# Mutations at a nanobody interface with Piso0_000653

The starting design is a 125-residue nanobody (VHH) directed against the Piso0_000653 protein of Debaryomycetaceae. All structures and binding outcomes here come from computation, not experiment.

Target sequence: MKVKFVSIISRDDKPLYIQAFDLDQAEFNDPKNANKFLQYNFLSHMALDILASPISLQIREQQDSTEDNEGVILLFIQEGVTVYGYETSTALKLVIGLGRDDEESRKQENDDKSGNTGNIKAERDGVKRIKDIFMQIHKCYIKAICNPFSNFDDENQGSEEMLQNERFDHNIKRIVNEWNAR

Starting nanobody: EVQLVESGGGLVQPGGSLRLSCAASGFTLDLYIMAWFRQAPGKEREGVSGIVSDTGFKYYADSVKGRFTISSDNAKNTVYLQMNSLRPEDTAVYYCARGSGDITLPGNPDSFYYWGKGTLVTVSS

Backbone model:
């Protein structure tokens, strides 16, 4: 499974950041990459709608006390993209979409052959692995907003402006690339 | 063709255990939420538990937490519900369901398109 997008939503339910990591091929100027970014924007807004709605309390209650979920929230699945959320103690909302690439999907279908290829490690570690990337994204966010020059600008704390820089985007890309390589 | 076949229902005394199975065919488990729902006489169908077998993410209704355990075996394309410490209020028809190809919301029966025929669980002394 691979991270397809990362989204960050403020405590006031405003979008702060979205980035896509799912490229169809090595041809980075392919229009299909623009279409995927639009799709992931739509999924991020759906995640926001769920997290901001009254039903999010019911969802969290059903998922919250499970030992294996570690505060990770299953929001929905759409067309092979599983959308997970995590809310920090400061009410920051983190969202990731997970999916399979074409090679990974093809490999899983072939595993129904006689079972000497029965490595199911991803299943055993999946939720803890999701928690790990949420924690790394959160640490990256904290480093980005911990600016000693922030004075009165609490409305801008965790704002889109603070996350709109090449250094932050590079750090998120590095976190995702390392997680996807595992 | 997508098919879901439940088994393992029956009559059990309070405090007893049952294990339900859902044998799936026509798809692989790892792309969907697989879930158990139940419907008691005169009541609406309610979510019991669900699993995303790809990540191992699981969820449970409050009424069954700590008593029921959902699991999957991808090699057998089968989902299980282990039901322990059964109570008379657990009496219902239990359904296996798979999420739709469009959007699936955990615990919302309207977002699940494929359903088994159900298996009856009766908890009575």
């Amino acid at each position: 499974m691979k991270v397809k997008f990362v989204s960050i939503i403020s405590r006031d339910d405003k979008p702060l950041y979205i980035q896509a990591f799912d490229l169809d091929q090595a041809e980075f100027n392919d229009p299909k990459n623009a279409n995927k970014f639009l799709q992931y924007n739509f999924l991020s807004h759906m995640a926001l709608d769920i997290l901001a709605s009254p039903i999010s309390l019911q969802i969290r209650e059903q998922q919250d006390s499970t030992e294996d979920n570690e505060g990770v929230i299953l929001l929905f699945i759409q067309e092979g993209v599983t959308v997970y959320g995590y809310e920090t103690s400061t009410a920051l909302k983190l969202v990731i979409g997970l999916g399979r690439d074409d090679e990974e999907s093809r490999k899983q279908e072939n595993d129904d052959k006689s079972g000497n290829t029965g490595n199911i490690k991803a299943e055993r570690d999946g939720v803890k692995r999701i928690k790990d990337i949420f924690m790394q994204i959160h640490k990256c966010y904290i480093k980005a907003i911990c600016n000693p020059f922030s004075n009165f600008d609490d409305e801008n704390q965790g704002s889109e402006e603070m996350l709109q820089n090449e250094r932050f985007d590079h750090n998120i890309k590095r976190i995702v690339n390392e997680w996807n390589a595992r | 063709e997508v098919q879901l076949v439940e088994s393992g229902g029956g009559l059990v005394q309070p405090g007893g255990s049952l294990r339900l199975s859902c044998a799936a065919s026509g798809f692989t488990l790892d792309l969907y939420i697989m879930a158990w729902f139940r419907q008691a006489p005169g009541k609406e169908r309610e979510g019991v538990s669900g699993i995303v077998s790809d990540t191992g993410f699981k969820y449970y209704a409050d009424s069954v937490k700590g008593r029921f355990t959902i699991s999957s075996d991808n090699a057998k394309n089968t989902v299980y519900l282990q039901m322990n410490s059964l109570r008379p209020e657990d009496t219902a028809v239990y359904y296996c369901a798979r999420g739709s190809g469009d959007i699936t919301l955990p615990g919302n029966p309207d977002s699940f398109y494929y359903w088994g025929k159900g298996t009856l669980v009766t908890v009575s002394s």

Residues are numbered sequentially along each chain, not by an antibody scheme. The nanobody lies across the target's strands and neighbouring helices. In CDR1, Asp30 forms a salt bridge with target Arg100. In CDR2, Phe57 packs against target Val72, Leu74 and Tyr84, with Tyr59 nearby on target Gln63. In CDR3, Ile103 meets target Met46 and Phe76, while Thr104 pairs its backbone with target Ile77.

Each candidate mutates the baseline, the best nanobody so far, and is compared with it. Mutations carry forward only where stated.

## Leucine 29 to serine and leucine 105 to isoleucine

Introduced into the starting design, Ser29 and Ile105 are a predicted improvement for binding. Position 29 has no stable target contact either way. Ile105 keeps leucine's glancing contacts with target Ile50, Leu75 and Phe76 and also brushes target Ile59. Binder Asp54 exchanges its salt bridge to target Arg100 for hydrogen bonds to target Thr82 and Tyr84. Neither mutation can be credited alone, and both enter the baseline.

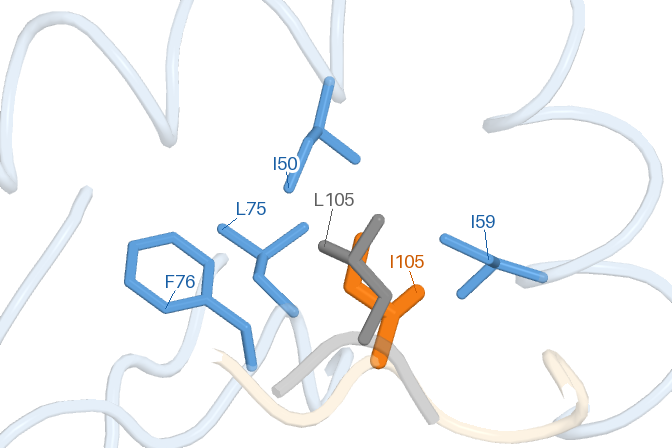
Leucine 105 to isoleucine, with the old side chain gray, the new one orange, and target Ile50, Ile59, Leu75 and Phe76 blue. Each close-up shows one of several predicted models, with close polar atoms joined by dashes; the description keeps to bonds found in a majority of the models.

## Proline 106 to arginine

If proline 106 is changed to arginine, binding is likely to be much poorer. The proline rests on target Leu74, whereas the arginine variant cannot be placed reliably on the target. A long, charged side chain probably suits this hydrophobic spot badly, and CDR3 may also miss proline's rigidity.

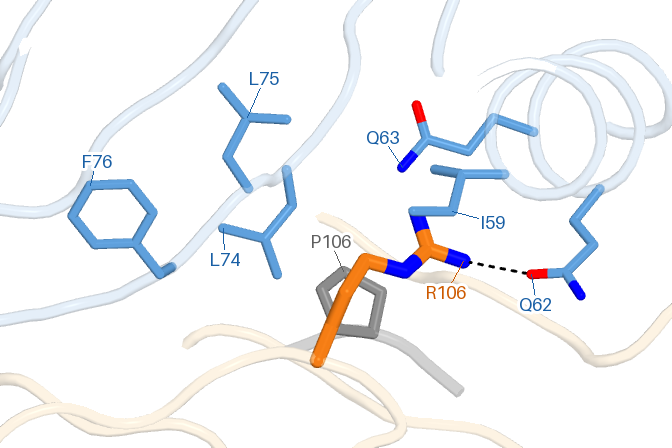
Proline 106 to arginine, near target Leu74, Leu75 and Phe76.

## Threonine 28 to valine, aspartate 30 to glycine and tyrosine 59 to tryptophan

Judged against the baseline, these mutations confer greatly diminished predicted binding. Position 28 stays free of lasting contacts. Gly30 only grazes target Arg100, forfeiting the salt bridge, while Trp59 keeps target Gln63 but trades Gln62 for Leu74. Binder Asp54 also loses its hydrogen bonds to target Thr82 and Tyr84. The lost polar interactions may matter, but the bulkier ring could share the blame.

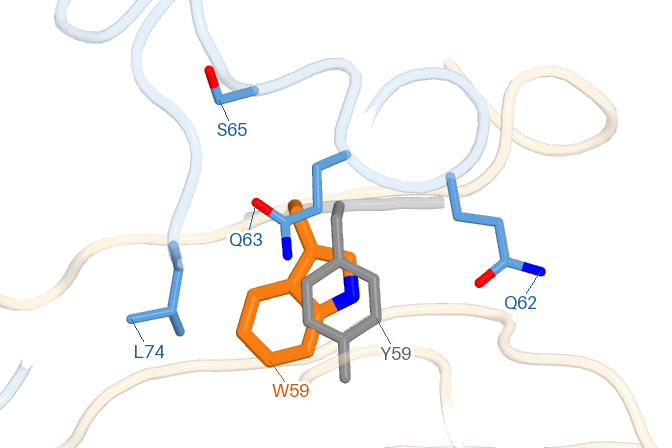
Tyrosine 59 to tryptophan, beside target Gln62, Gln63 and Leu74.

## Aspartate 30 to glutamine, lysine 58 to serine and threonine 104 to tryptophan

Versus the baseline, this variant is probably a far weaker binder. Neutral Gln30 hydrogen-bonds to target Glu109 instead of pairing with Arg100, which binder Asp54 takes up while losing its bonds to target Thr82 and Tyr84. Ser58 retains the backbone bond to target Asn69 but loses lysine's packing on Glu67. Trp104 packs against target Leu74 and Phe76, yet its backbone no longer bonds to Ile77. The added aromatic surface apparently cannot offset these losses.

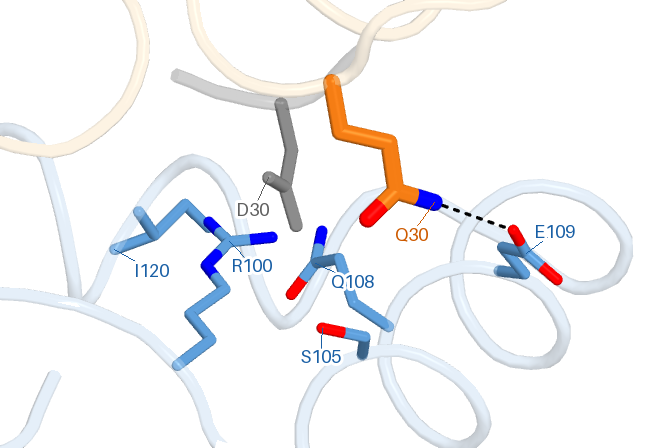
Aspartate 30 to glutamine, with target Arg100 and Glu109.

## Tyrosine 59 to proline

Carrying proline in place of tyrosine 59, the binder is predicted to interact much more weakly than the baseline. Tyrosine lies against target Gln62 and Gln63, and the variant has no dependable bound arrangement. Proline removes the aromatic surface and a backbone hydrogen-bond donor, so it may disturb both the contact and the binder's own strand.

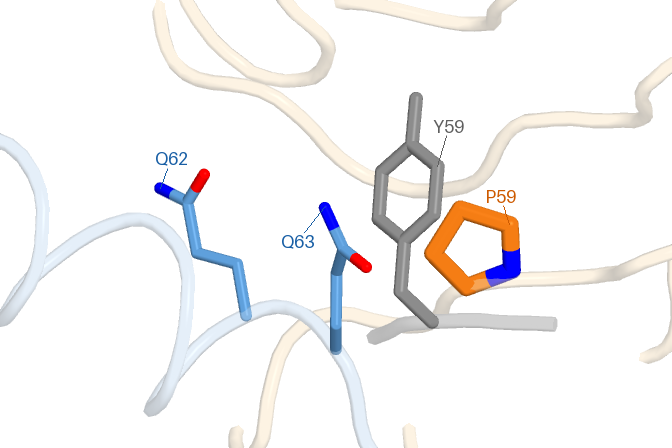
Tyrosine 59 to proline, next to target Gln62 and Gln63.

## Serine 53 to glycine and glycine 56 to proline

Together, Gly53 and Pro56 are expected to lower affinity. Neither position holds a steady target contact before or after, yet the nanobody shifts. Binder Asp54 gives up target Met1, Thr82 and Tyr84 for a salt bridge with Arg100. Glycine and proline allow very different backbone angles, so a reshaped CDR2 turn is a plausible cause.

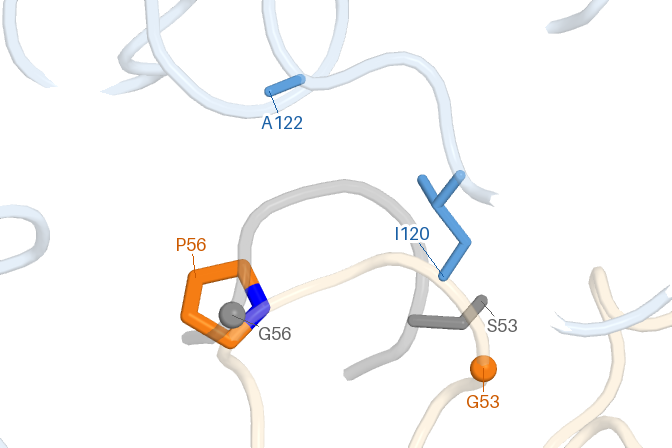
Serine 53 to glycine and glycine 56 to proline, with target Ile120 and Ala122.

## Leucine 31 to aspartate and serine 111 to aspartate

Introduced into the baseline, the two aspartates are a major setback for predicted binding. Leu31 packs on target Met1 and Gly80, while Asp31 keeps only Met1. Position 111 has no persistent contact in either form. The nanobody moves, separating binder Val52 from target Leu74 and breaking binder Asp54's bonds to target Thr82 and Tyr84. Charge may be unwelcome where leucine packed, although Asp111 could contribute.

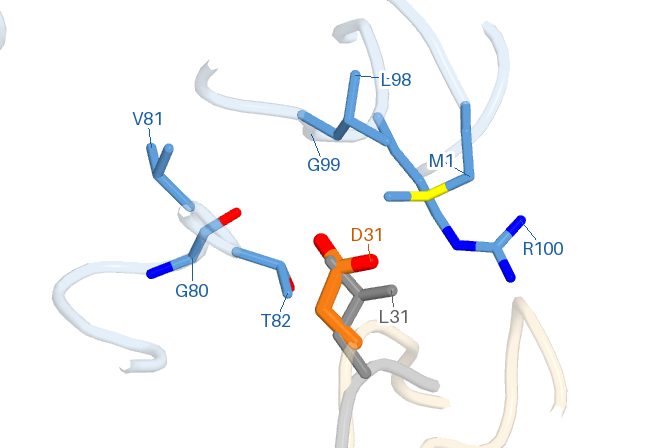
Leucine 31 to aspartate, near target Met1, Gly80 and Thr82.

## Phenylalanine 57 to asparagine and tyrosine 59 to asparagine

If both rings become asparagine, binding is likely to be far poorer. Phe57 fills a largely hydrophobic site that includes target Val72, Ile73, Leu74, Tyr84 and Val127, and Tyr59 covers target Gln62 and Gln63. With both replaced, no convincing complex emerges. Small polar amides presumably cannot supply the same broad packing.

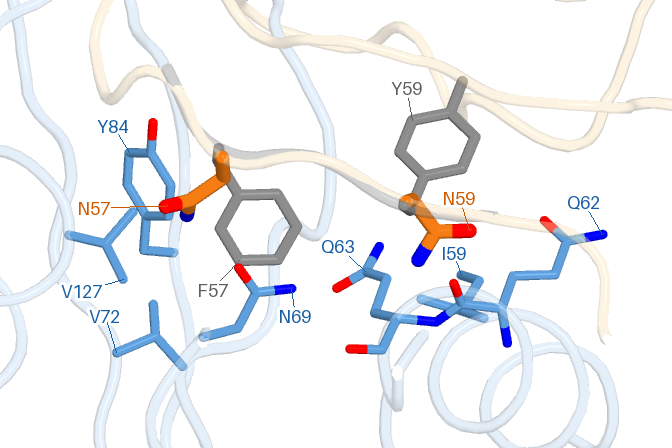
Phenylalanine 57 and tyrosine 59 to asparagine, laid onto the earlier design's pose beside target Gln63, Val72 and Tyr84.

## Isoleucine 103 to phenylalanine

Judged against the baseline, isoleucine 103 to phenylalanine confers improved predicted binding. The side chain leaves target Met46 and Phe76 to pack on Gln78. Binder Gly101 and Asp102 gain backbone hydrogen bonds to target Gly80 and Glu79, respectively, and binder Pro106 reaches target Leu75. The benefit may therefore lie in how CDR3 settles more than in the ring itself. Phe103 joins the baseline.

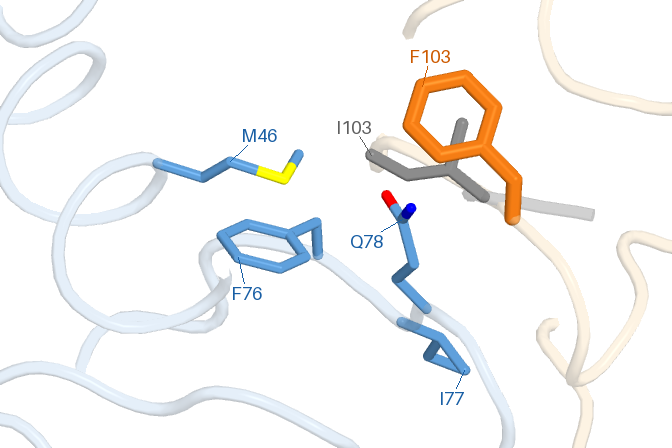
Isoleucine 103 to phenylalanine, with target Met46, Phe76 and Gln78.

## Isoleucine 33 to leucine, isoleucine 51 to proline and phenylalanine 57 to aspartate

Versus the baseline, this candidate is probably much the weaker binder. Ile33 ordinarily packs on target Ile77, Ile51 has no regular target contact, and Phe57 occupies the site around target Leu74 and Tyr84. The variant finds no trustworthy placement. Burying aspartate in that site should be costly, but Pro51 could also distort the strand, and Leu33 is not tested separately.

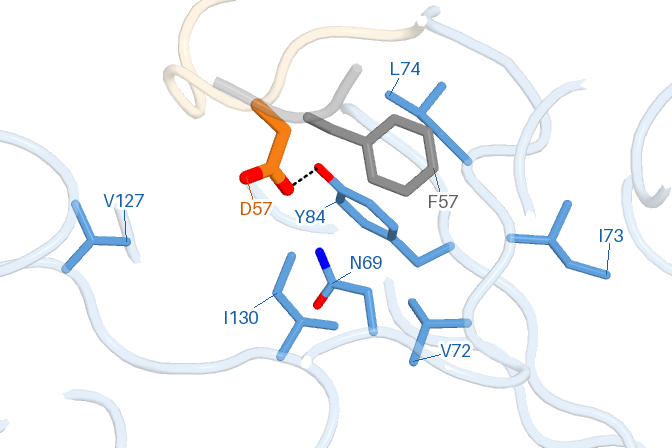
Phenylalanine 57 to aspartate, among target Val72, Leu74, Tyr84 and Val127.

## Threonine 55 to isoleucine, glycine 99 to serine and phenylalanine 103 to isoleucine

Carrying these mutations, the binder forms a modelled interaction stronger than that of the baseline. Ile55 gives up threonine's hydrogen bond to target Tyr84 but keeps its packing on Tyr84, Gly126 and Ile130 and adds Val127, a patch that plausibly suits a nonpolar side chain. Ser99 lightly touches target Ile77, where glycine had no steady contact.

The restored Ile103 packs on target Met46, Phe76 and Gln78, although the two backbone bonds gained with phenylalanine are lost. Since phenylalanine was favored when tested alone, the gain may come from position 55 or 99. All three mutations enter the baseline.

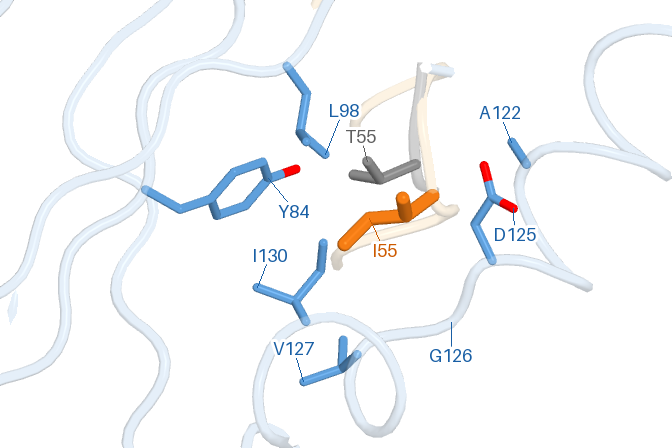
Threonine 55 to isoleucine, against target Tyr84, Gly126, Val127 and Ile130.

## Serine 53 to valine, threonine 104 to serine and isoleucine 105 to methionine

This combination is expected to lower affinity sharply. Val53 loses serine's faint contact with target Arg100. Ser104 merely skims target Leu75 and Phe76, without threonine's packing and backbone bond to Ile77. Met105 keeps target Ile59 but exchanges target Ile50 for target Ile55, and the nanobody shifts. Threonine and isoleucine are β-branched and favor an extended backbone, so replacing both may loosen CDR3.

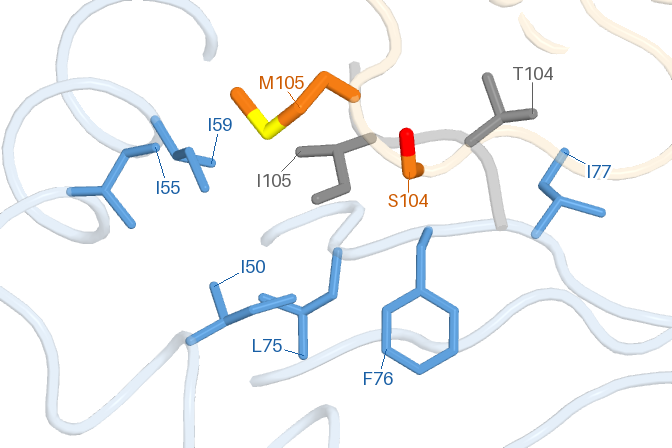
Isoleucine 105 to methionine and threonine 104 to serine, with target Ile50, Ile55, Ile59 and Ile77.

## Glycine 56 to lysine and isoleucine 103 to serine

Introduced into the baseline, Lys56 and Ser103 are a predicted setback for binding. Lysine reaches target Glu123, a contact glycine lacks. Serine, however, only brushes target Met46, Phe76 and Gln78, where isoleucine packs, and binder Ile105 loses target Ile50. Reduced hydrophobic bulk in CDR3 may outweigh the new contact, though losing glycine could also hurt.

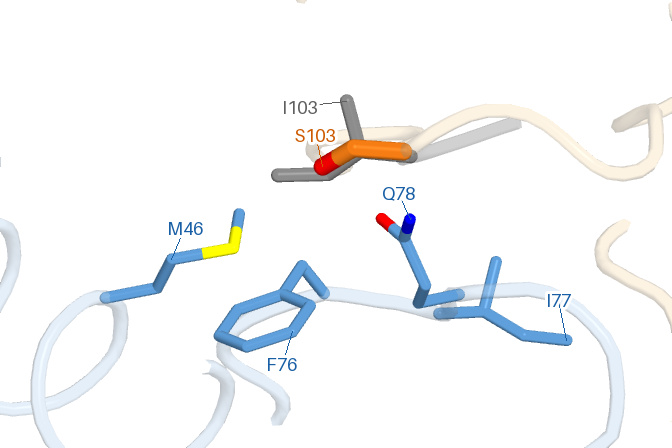
Isoleucine 103 to serine, beside target Met46, Phe76 and Gln78.

## Tyrosine 32 to valine, glycine 56 to lysine and glycine 107 to glutamate

If these mutations are made, binding is likely to be much poorer. Val32 grazes target Ile77 just as tyrosine does, and here Lys56 finds no steady partner. Glu107 packs on target Ile59 and Gln62, where glycine only skirts Gln62. The nanobody is displaced, breaking binder Asp30's salt bridge with target Arg100 and binder Ile55's packing on target Tyr84. There may be too little room for glutamate at 107.

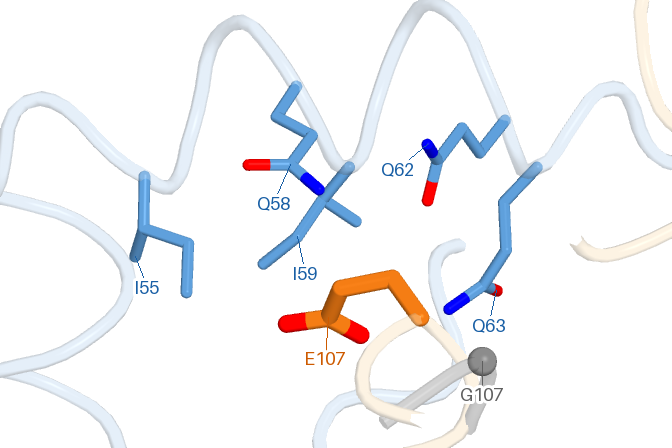
Glycine 107 to glutamate, near target Ile59 and Gln62.

## Tyrosine 32 to phenylalanine, isoleucine 33 to valine and tyrosine 59 to asparagine

Judged against the baseline, this set confers markedly diminished predicted binding. Phe32 packs on target Ile120 instead of brushing Ile77, while Val33 preserves isoleucine's contact with target Ile77. Asn59 keeps target Gln63 but loses Gln62 and Leu74. The binder shifts, and its Pro106 leaves target Leu75. The missing ring at 59 is a reasonable suspect, though its effect is not isolated.

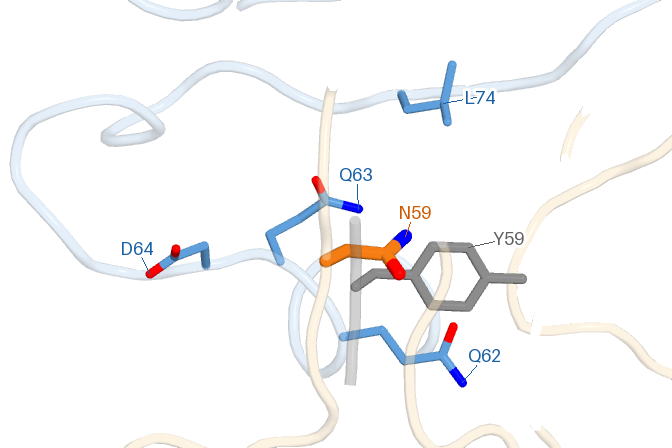
Tyrosine 59 to asparagine, with target Gln62, Gln63 and Leu74.

## The resulting design and the target's preferences

The best design carries leucine 29 to serine, threonine 55 to isoleucine, glycine 99 to serine and leucine 105 to isoleucine, with position 103 back at isoleucine. It is predicted to bind far better than the start, through a confidently modelled interface.

Final nanobody: EVQLVESGGGLVQPGGSLRLSCAASGFTSDLYIMAWFRQAPGKEREGVSGIVSDIGFKYYADSVKGRFTISSDNAKNTVYLQMNSLRPEDTAVYYCARSSGDITIPGNPDSFYYWGKGTLVTVSS

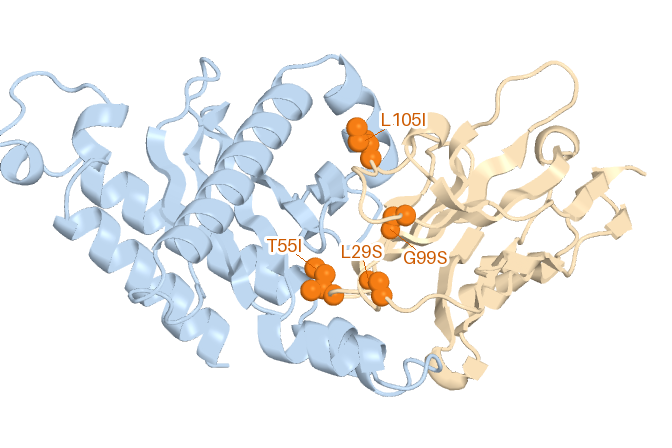
The final complex, with the target pale blue, the binder pale orange and side chains that differ from the start as orange spheres.

The predictions favor a hydrophobic centre over target Leu74 to Ile77 and Tyr84. In CDR2, this means an aromatic ring at 57, tyrosine at 59 against target Gln62 and Gln63, and probably isoleucine at 55 against target Val127 and Ile130. In CDR3, they favor isoleucine or phenylalanine at 103, threonine at 104 paired with target Ile77, isoleucine at 105 and proline at 106. Around this centre, the preferred designs keep binder Leu31 near target Gly80, binder Asp30 paired with target Arg100, and binder Asp54 bonded to target Thr82 and Tyr84.

The clearest changes to avoid, each tested alone, are arginine at 106 and proline at 59. Combined mutations also argue, less directly, against small polar or charged residues at 31, 57, 59 and 103, and against replacing the glycines at 56 and 107. New contacts are generally not favored when they come with a displaced nanobody or the loss of this established packing.